A tryptophan on a helix of the target, flanked by a phenylalanine and a leucine, was the most distinctive residue of this site. The target was a putative ACR (COG1430) from Bulleidia extructa, and the binder was a helical miniprotein of 84 residues. All structures were modelled, and every effect on binding is a prediction drawn from them, not a measurement.

Target sequence: MNQKVLILSDRTEIPVRVADTFWLRLKGLMFDKSLEGGLFFPNVSRVHTNFMRFTIDVVYLDQTMKVLDWETLPAWRIGKKVKQAKHVLELNQGVAQSFKKGEQIKEKEHEY

Starting binder sequence: SRRERVRSVLRRLAAAIRHYRRAGDRGGVALLEELHFSLAQLAAGDLEKIGVRFESEGAYNRALDMWIAFLEDALDVIEEMIRQ

Predicted complex (target, then binder):
Amino acid sequence: MNQKVLILSDRTEIPVRVADTFWLRLKGLMFDKSLEGGLFFPNVSRVHTNFMRFTIDVVYLDQTMKVLDWETLPAWRIGKKVKQAKHVLELNQGVAQSFKKGEQIKEKEHEY
Amino acid sequence: SRRERVRSVLRRLAAAIRHYRRAGDRGGVALLEELHFSLAQLAAGDLEKIGVRFESEGAYNRALDMWIAFLEDALDVIEEMIRQ
Repeated sequence: MNQKVLILSDRTEIPVRVADTFWLRLKGLMFDKSLEGGLFFPNVSRVHTNFMRFTIDVVYLDQTMKVLDWETLPAWRIGKKVKQAKHVLELNQGVAQSFKKGEQIKEKEHEY
Repeated sequence: SRRERVRSVLRRLAAAIRHYRRAGDRGGVALLEELHFSLAQLAAGDLEKIGVRFESEGAYNRALDMWIAFLEDALDVIEEMIRQ
């Protein structure tokens, strides 16, 4: 499984799985019962929560990994259109509060 | 018509399921089967089986149309992958 660690400006680290294949992007979190860490969608700007079993937070990022916006999204919703969004990060509800609009997110590869 | 699009998408999903079953791809089969079921139940109005309610018939129709379009786009990619 492709994994990374996202690093916030306050040095908080968030482990994420990377949805970098067609099947992973198509599947997302549909039908899952829970989420550990986050699910990062490179090169994806819109999301849906159809067939989700729980509410998530969604963080919208530009091409350089700068935080553009975020929202809390219950099941059976379409994520908002965010200008300049290039990547999306899905998190457990409540986690997006740690992200500041305009913040530059850094990445490091998951070792192993 | 919507009815024709639903029938077409279900047929294309079934064909993709058969392909990946023959290839032994259990994960791909499982997801495609969930997608097939999801469209079949949504289009039939069998909303309790998929755990959803809509505020109005308009909201239901918009959700169904969006799901059809989503699946059509996904199938375009899947079918190209199968041809390769």

That tryptophan, Trp23, formed the helical part of the target site with Phe22, Leu24, Leu26 and Lys27. Target loops supplied Met30, Phe31, His48, Asn50, Phe51, Arg53, Trp76, Arg77 and Ile78. A script chose the swaps in the binder, and each mutant was built on and compared with the baseline, the best design up to that point.

## Mutant 1: I78T

The I78T mutant's predicted affinity was lower than that of the starting design. On binder helix 3, Ile78 had rested against target Phe22 and Trp23, whereas threonine only grazed Phe22. Binder Leu35 also lost target Leu26, and binder Met81 lost Trp23. A smaller, polar side chain probably covered the two aromatic rings poorly, and the swap was dropped.

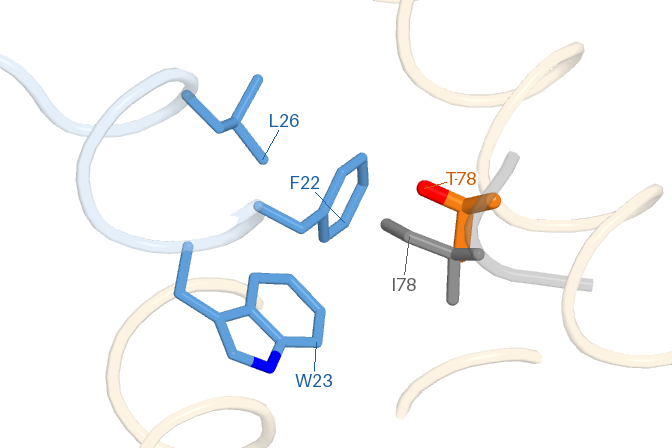
The I78T swap beside target Phe22, Trp23 and Leu26, with the old side chain in gray, the new one in orange and target residues in blue. Dashes in these pictures mark polar contacts in a single prediction; the description keeps to bonds found in a majority of the models.

## Mutant 2: L31Y

With L31Y, modelled binding went down sharply. Leu31, on binder helix 2, had lain against target Trp23, Leu26 and Lys27. The mutant could not be placed reliably on the target, so there were no new contacts to examine. The rigid phenol ring may have been too bulky for a space that suited leucine. The baseline stood.

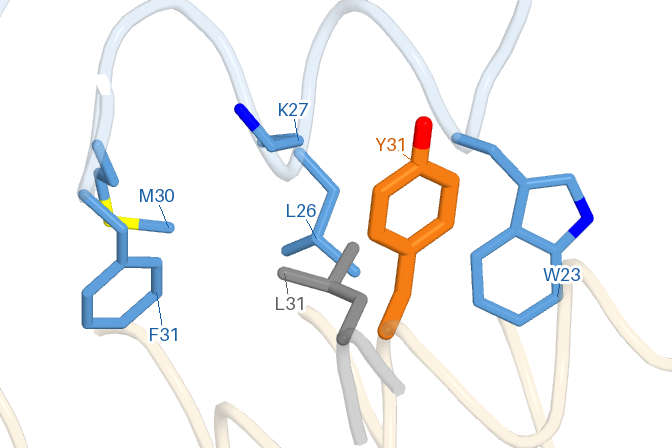
The L31Y swap with target Trp23, Leu26, Lys27, Met30 and Phe31.

## Mutant 3: M81Y

In silico, the affinity of M81Y declined steeply relative to the baseline. Met81, near the end of binder helix 3, had touched target Phe22 and Trp23, and with tyrosine no dependable complex emerged. Methionine can bend around aromatic rings, and the stiffer tyrosine perhaps could not follow the same surface. Met81 was retained.

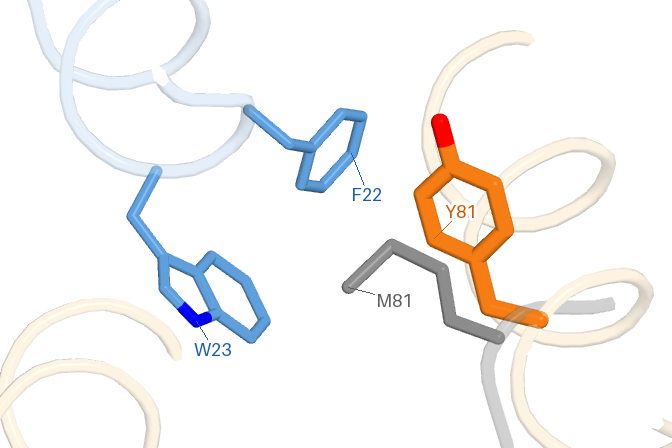
The M81Y swap with target Phe22 and Trp23.

## Mutant 4: G27E and E34R

After G27E and E34R, the computed affinity was much higher. Both positions lay on binder helix 2. Gly27 had made no lasting contact, but glutamate reached target Trp23. Arg34 leaned on target Phe31 as Glu34 had, although it brought a positive charge near target Arg53, which would ordinarily be unfavorable.

Elsewhere, Asp25 in a binder loop gained packing and a hydrogen bond with Trp23, and binder Val52 moved from target Trp76 to Phe51. Binder Leu35 and Trp67 lost target Leu26 and His48, respectively. Fuller enclosure of Trp23 may explain the gain, but neither swap was tested alone. Both were carried forward.

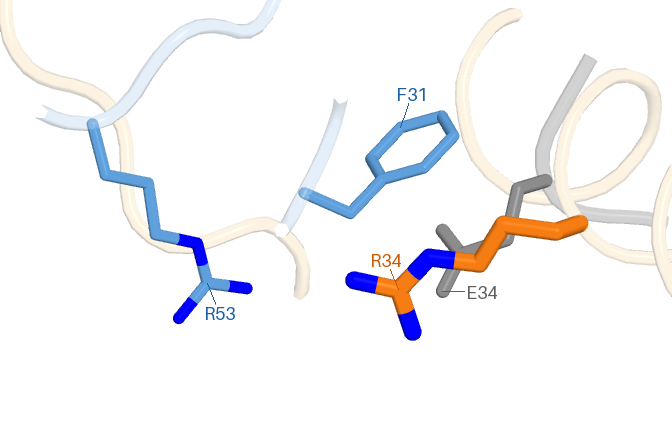
The E34R swap with target Phe31 and Arg53.

## Mutant 5: L35F

For L35F, the model expected binding to rise. In the baseline, Leu35 on binder helix 2 reached only target Phe31. Phenylalanine kept that contact and added target Leu26 and Met30, while binder Ser38 lost Phe31. The larger ring plausibly filled a hydrophobic space between the target's helix and the following loop. Phe35 joined Glu27 and Arg34 in the baseline.

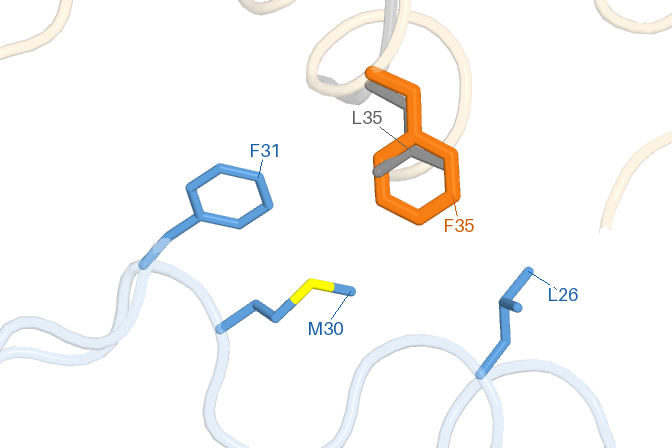
The L35F swap with target Leu26, Met30 and Phe31.

## Mutant 6: Y20A

The predicted affinity of Y20A seemed about the same as the baseline's. Tyr20, on binder helix 1, had touched target Trp23, and alanine made no persistent contact. Binder Ala74 picked up target Leu26. The tyrosine ring appeared dispensable, perhaps because several other binder residues already surrounded Trp23. With no gain, the baseline kept Tyr20.

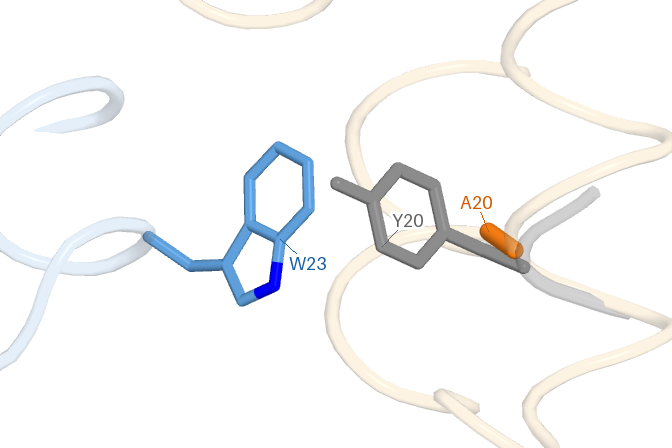
The Y20A swap with target Trp23.

## Mutant 7: L32R and I78R

With L32R and I78R together, predicted binding dropped a long way. Leu32 on binder helix 2 had met target Trp23, and Ile78 on binder helix 3 had met both Phe22 and Trp23. The mutant had no trustworthy bound arrangement. Two long, charged side chains probably suited this aromatic patch badly, though their shares of the loss could not be separated. Neither was kept.

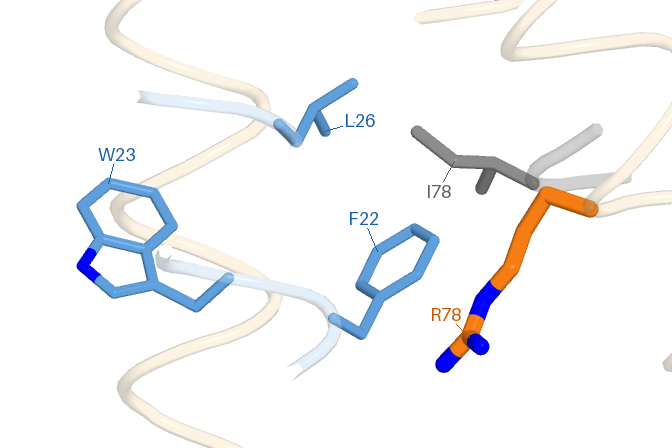
The I78R swap with target Phe22, Trp23 and Leu26.

## Mutant 8: L31I and L32A

In silico, L31I with L32A fell far below the baseline in affinity. On binder helix 2, Leu31 had covered target Leu26 and Lys27, whereas isoleucine touched Trp23 instead. Ala32 lost the leucine's contact with Trp23, and binder Asp25 lost its packing there too, while binder Ser38 regained target Phe31. Both replacements were nonpolar, which suggested that size and shape mattered at one or both positions. The pair was discarded.

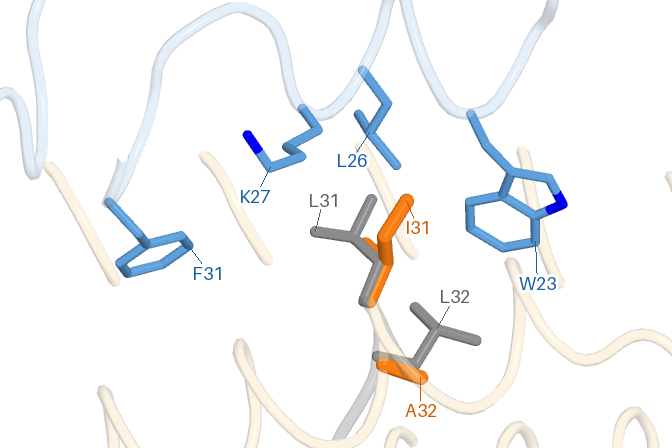
The L31I and L32A swaps with target Trp23, Leu26, Lys27 and Phe31.

## Mutant 9: F70R

After F70R, the modelled affinity was lower. Phe70, on binder helix 3, had sat against target Leu26, Met30 and His48. Arginine retained only His48, to which it also formed a hydrogen bond. Binder Trp67 lost target Phe31, and binder Ile78 lost target Trp23. The new polar bond apparently did not repay the lost hydrophobic contact, and Phe70 stayed.

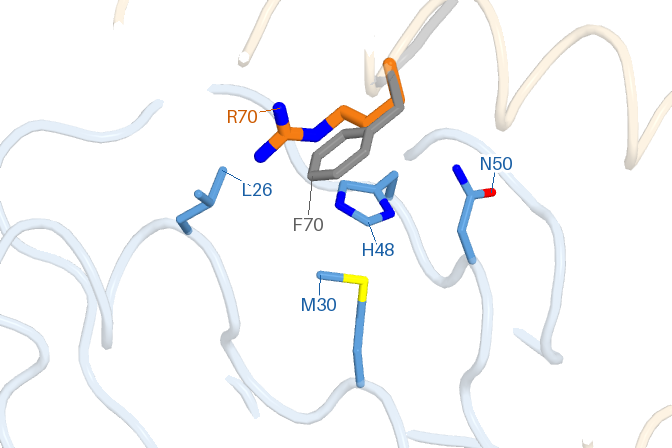
The F70R swap with target Leu26, Met30, His48 and Asn50.

## Mutant 10: M66Q

For M66Q, the model expected binding to hold roughly steady. Met66, on binder helix 3, had stretched across target Asn50, Trp76, Arg77 and Ile78. Glutamine stayed against target Ile78 and hydrogen-bonded to Asn50, while binder Trp67 gained target Trp76. Similar to methionine in length and flexibility, glutamine seemed to trade some packing for a polar bond at little cost. The baseline was unchanged.

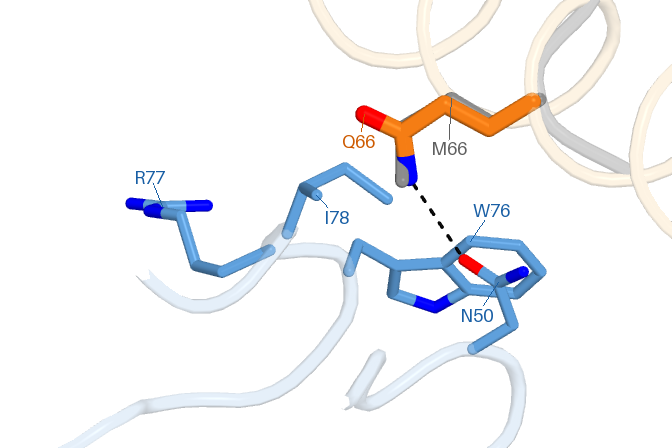
The M66Q swap with target Asn50, Trp76, Arg77 and Ile78.

## Mutant 11: Y20I

Compared with the baseline, Y20I had much the same computed affinity. Isoleucine on binder helix 1 touched target Trp23 as tyrosine had, and binder Ala74 gained target Leu26. Taken with the alanine mutant, this implied that contact from position 20 contributed little. The swap was not adopted.

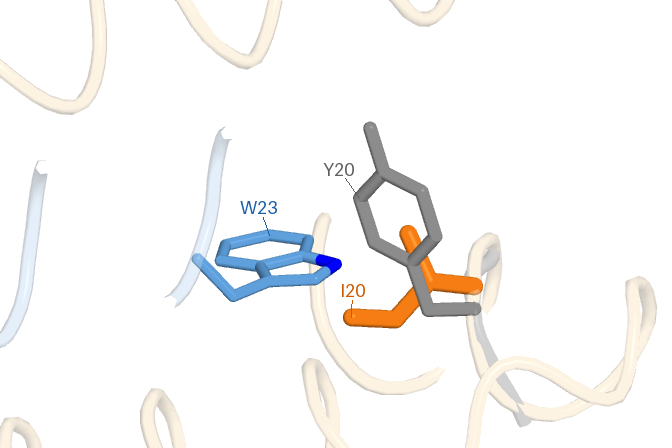
The Y20I swap with target Trp23.

## Mutant 12: Y20M and L31W

With Y20M and L31W, predicted binding went down. Met20 on binder helix 1 preserved the contact with target Trp23. Trp31 on binder helix 2 kept target Lys27 but exchanged Leu26 for Phe31, and binder Ala74 gained Leu26. Because position 20 had tolerated other swaps, the bulky tryptophan was the likelier cause, although it was not isolated. Neither swap was retained.

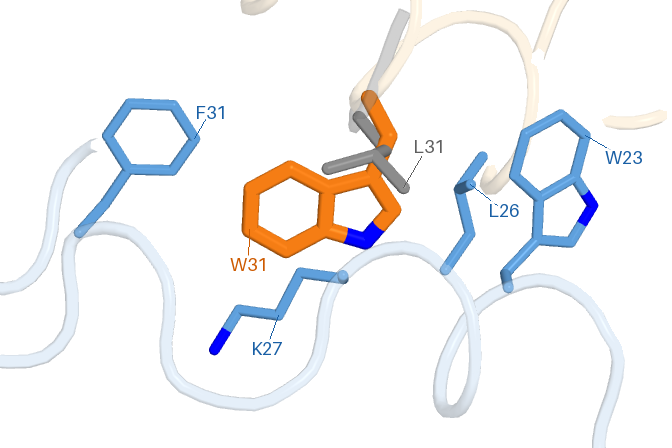
The L31W swap with target Trp23, Leu26, Lys27 and Phe31.

## Mutant 13: M66I

In silico, the affinity of M66I declined greatly relative to the baseline. Isoleucine on binder helix 3 kept target Ile78 but gave up methionine's contacts with Asn50, Trp76 and Arg77. Binder Val52 shifted from target Phe51 to Trp76, binder Trp67 lost target Phe31, and binder Ala74 gained target Leu26. Since glutamine had been tolerated, the position probably needed a long side chain without a β-branch more than it needed hydrophobicity. Met66 remained.

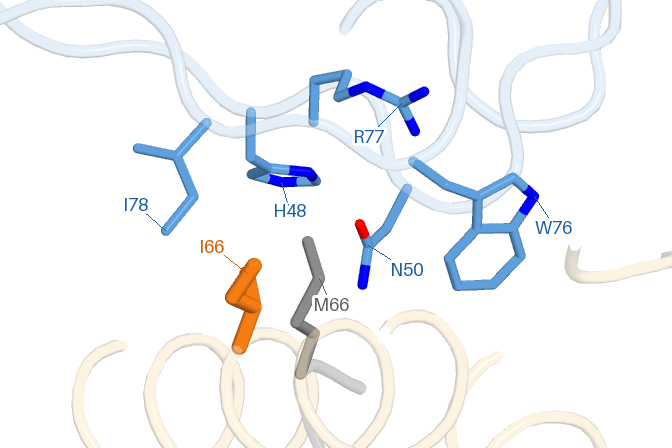
The M66I swap with target His48, Asn50, Trp76, Arg77 and Ile78.

## Mutant 14: G28A and L31R

After G28A and L31R, the predicted affinity was far lower. On binder helix 2, Gly28 had just brushed target Trp23, and Leu31 had lain against target Leu26 and Lys27. The mutant's placement was too uncertain to interpret. Arginine may have put an unwelcome positive charge beside Lys27, and alanine may have crowded Trp23, but the pair could not distinguish these possibilities. Both swaps were dropped.

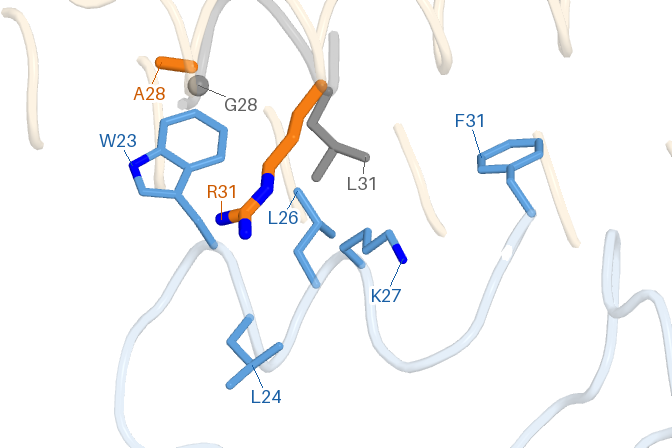
The L31R and G28A swaps with target Trp23, Leu24, Leu26, Lys27 and Phe31.

## Mutant 15: R34K

For R34K, binding was expected to stay about level. Lysine on binder helix 2 rested against target Phe31 as arginine had, but its charge no longer sat close to target Arg53. Removing that apparent repulsion brought no clear benefit, so it had perhaps been minor. Either long side chain could offer methylene groups to the ring. Arg34 was kept.

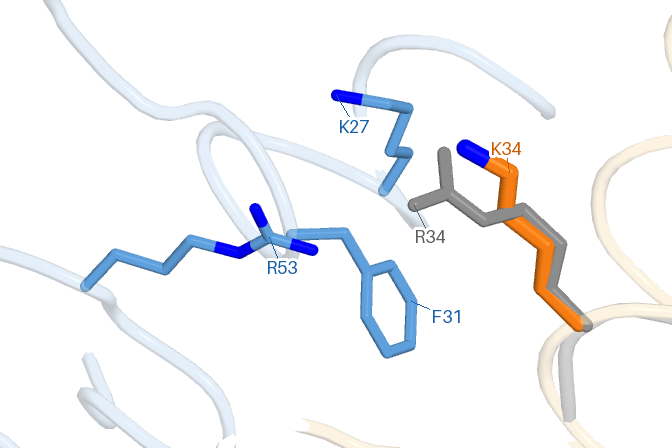
The R34K swap with target Lys27, Phe31 and Arg53.

## Mutant 16: W67P and F70Y

The modelled affinity of W67P with F70Y was lower than the baseline's. On binder helix 3, Trp67 had spanned target Met30, Phe31, Asn50 and Phe51; proline lost Met30 and Phe31 and gained Trp76. Tyr70 kept the phenylalanine's contacts and added a hydrogen bond to the backbone of target Leu26.

The surrounding interface rearranged. Binder Ile50 and Val52 left target Phe51, and binder Ile78 left target Trp23, while binder Leu42 and Val52 met target Trp76 and binder Ser38 met target Phe31. Proline removed a broad ring and tends to distort helices, making it the more plausible cause, but neither swap was tested singly. The baseline stood.

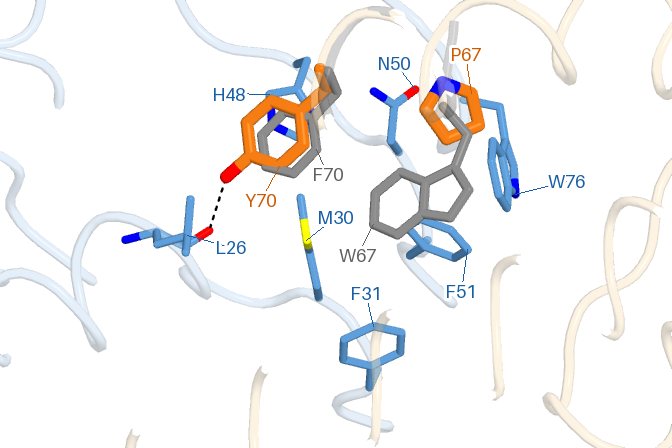
The F70Y and W67P swaps with target Leu26, Met30, Phe31, His48, Asn50, Phe51 and Trp76.

## Mutant 17: L32Y

With L32Y, computed binding went down steeply. Leu32 on binder helix 2 had pressed against target Trp23, and the tyrosine mutant yielded no reliable bound structure. This single swap showed that the position was sensitive in its own right. Together with the paired arginine and alanine mutants, it suggested a space fitted to a medium-sized aliphatic side chain. Leucine was retained.

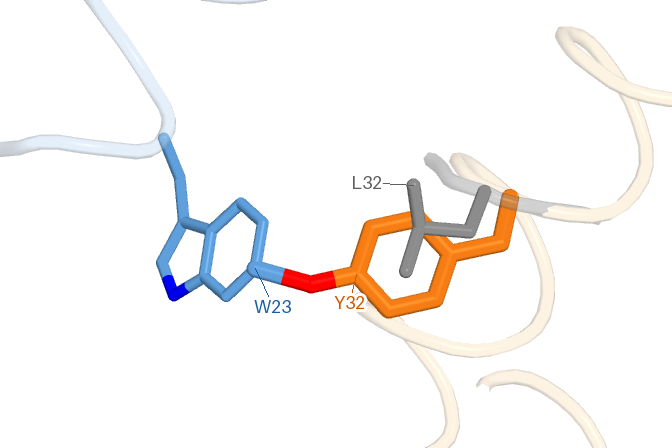
The L32Y swap with target Trp23.

## Mutant 18: I78W

In silico, I78W lost a great deal of affinity relative to the baseline. Tryptophan on binder helix 3 kept the isoleucine's contact with target Phe22 but reached Leu26 in place of Trp23, and binder Val77 lost Phe22. The large ring probably disturbed a close fit that threonine had been too small or polar to satisfy. The swap was rejected.

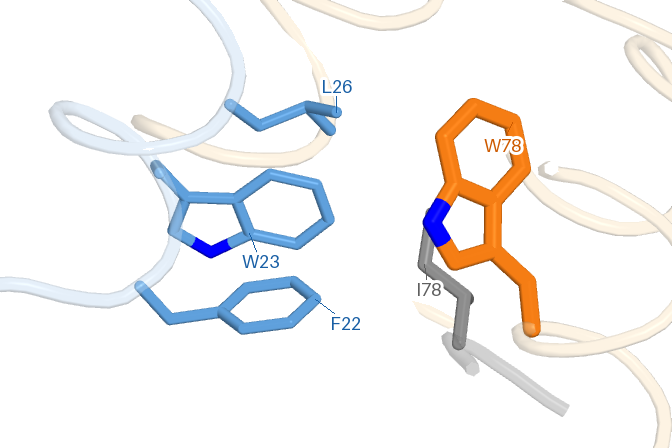
The I78W swap with target Phe22, Trp23 and Leu26.

## Mutant 19: G28S

After G28S, the predicted affinity was lower. Where Gly28 on binder helix 2 had only skimmed target Trp23, serine lay against it. Binder Met81 also gained Trp23, and binder Ala74 gained target Leu26. However, binder Asp25 lost both its hydrogen bond and its packing with Trp23, and binder Glu27 lost its contact there. Even a small side chain seemed enough to displace these neighbors from the ring, and glycine stayed.

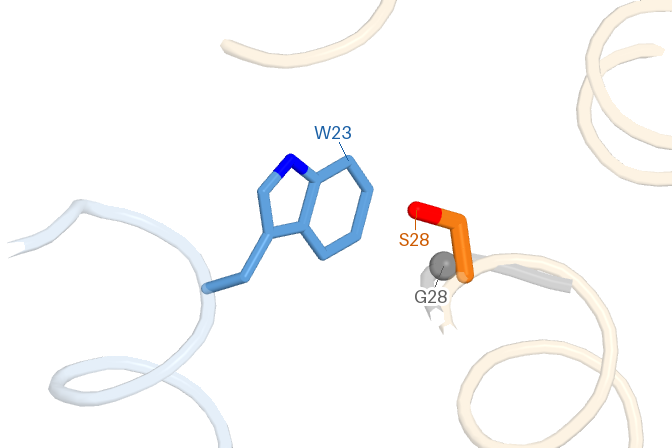
The G28S swap with target Trp23.

## The resulting design

The best design overall carried G27E, E34R and L35F. It was predicted to bind far better than the starting design, and its interface was modelled with confidence.

Final binder sequence: SRRERVRSVLRRLAAAIRHYRRAGDREGVALLERFHFSLAQLAAGDLEKIGVRFESEGAYNRALDMWIAFLEDALDVIEEMIRQ

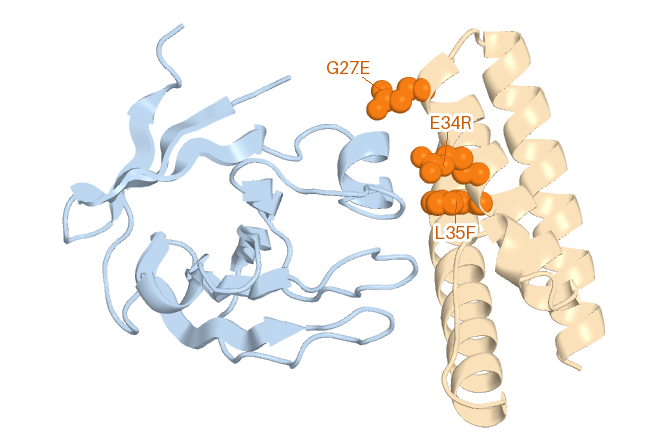
The whole final complex, with the target in pale blue, the binder in pale orange and the side chains changed by G27E, E34R and L35F as orange spheres.

## What the target wanted from a binder

Around the target helix bearing Phe22, Trp23 and Leu26, the predictions favored medium-sized, nonpolar side chains on the binder: Leu31, Leu32, Ile78 and Met81. Every mutant that put an aromatic, charged or smaller residue at one of these positions fared worse. The favored arrangement also brought binder Asp25 and Glu27 against Trp23, with glycine at position 28 apparently leaving them room.

Toward the target loops, the predictions favored aromatic rings. Binder Phe35, Trp67 and Phe70 together covered target Leu26, Met30, Phe31, His48, Asn50 and Phe51. Binder position 66 suited a long, flexible methionine or glutamine, position 34 accepted arginine or lysine, and position 20 was permissive.

The predictions argued against crowding Trp23, placing arginine at the hydrophobic contacts, using a β-branched residue at binder position 66 and, less certainly, putting proline in helix 3. A new hydrogen bond was no guarantee of better predicted binding when packing was lost along with it.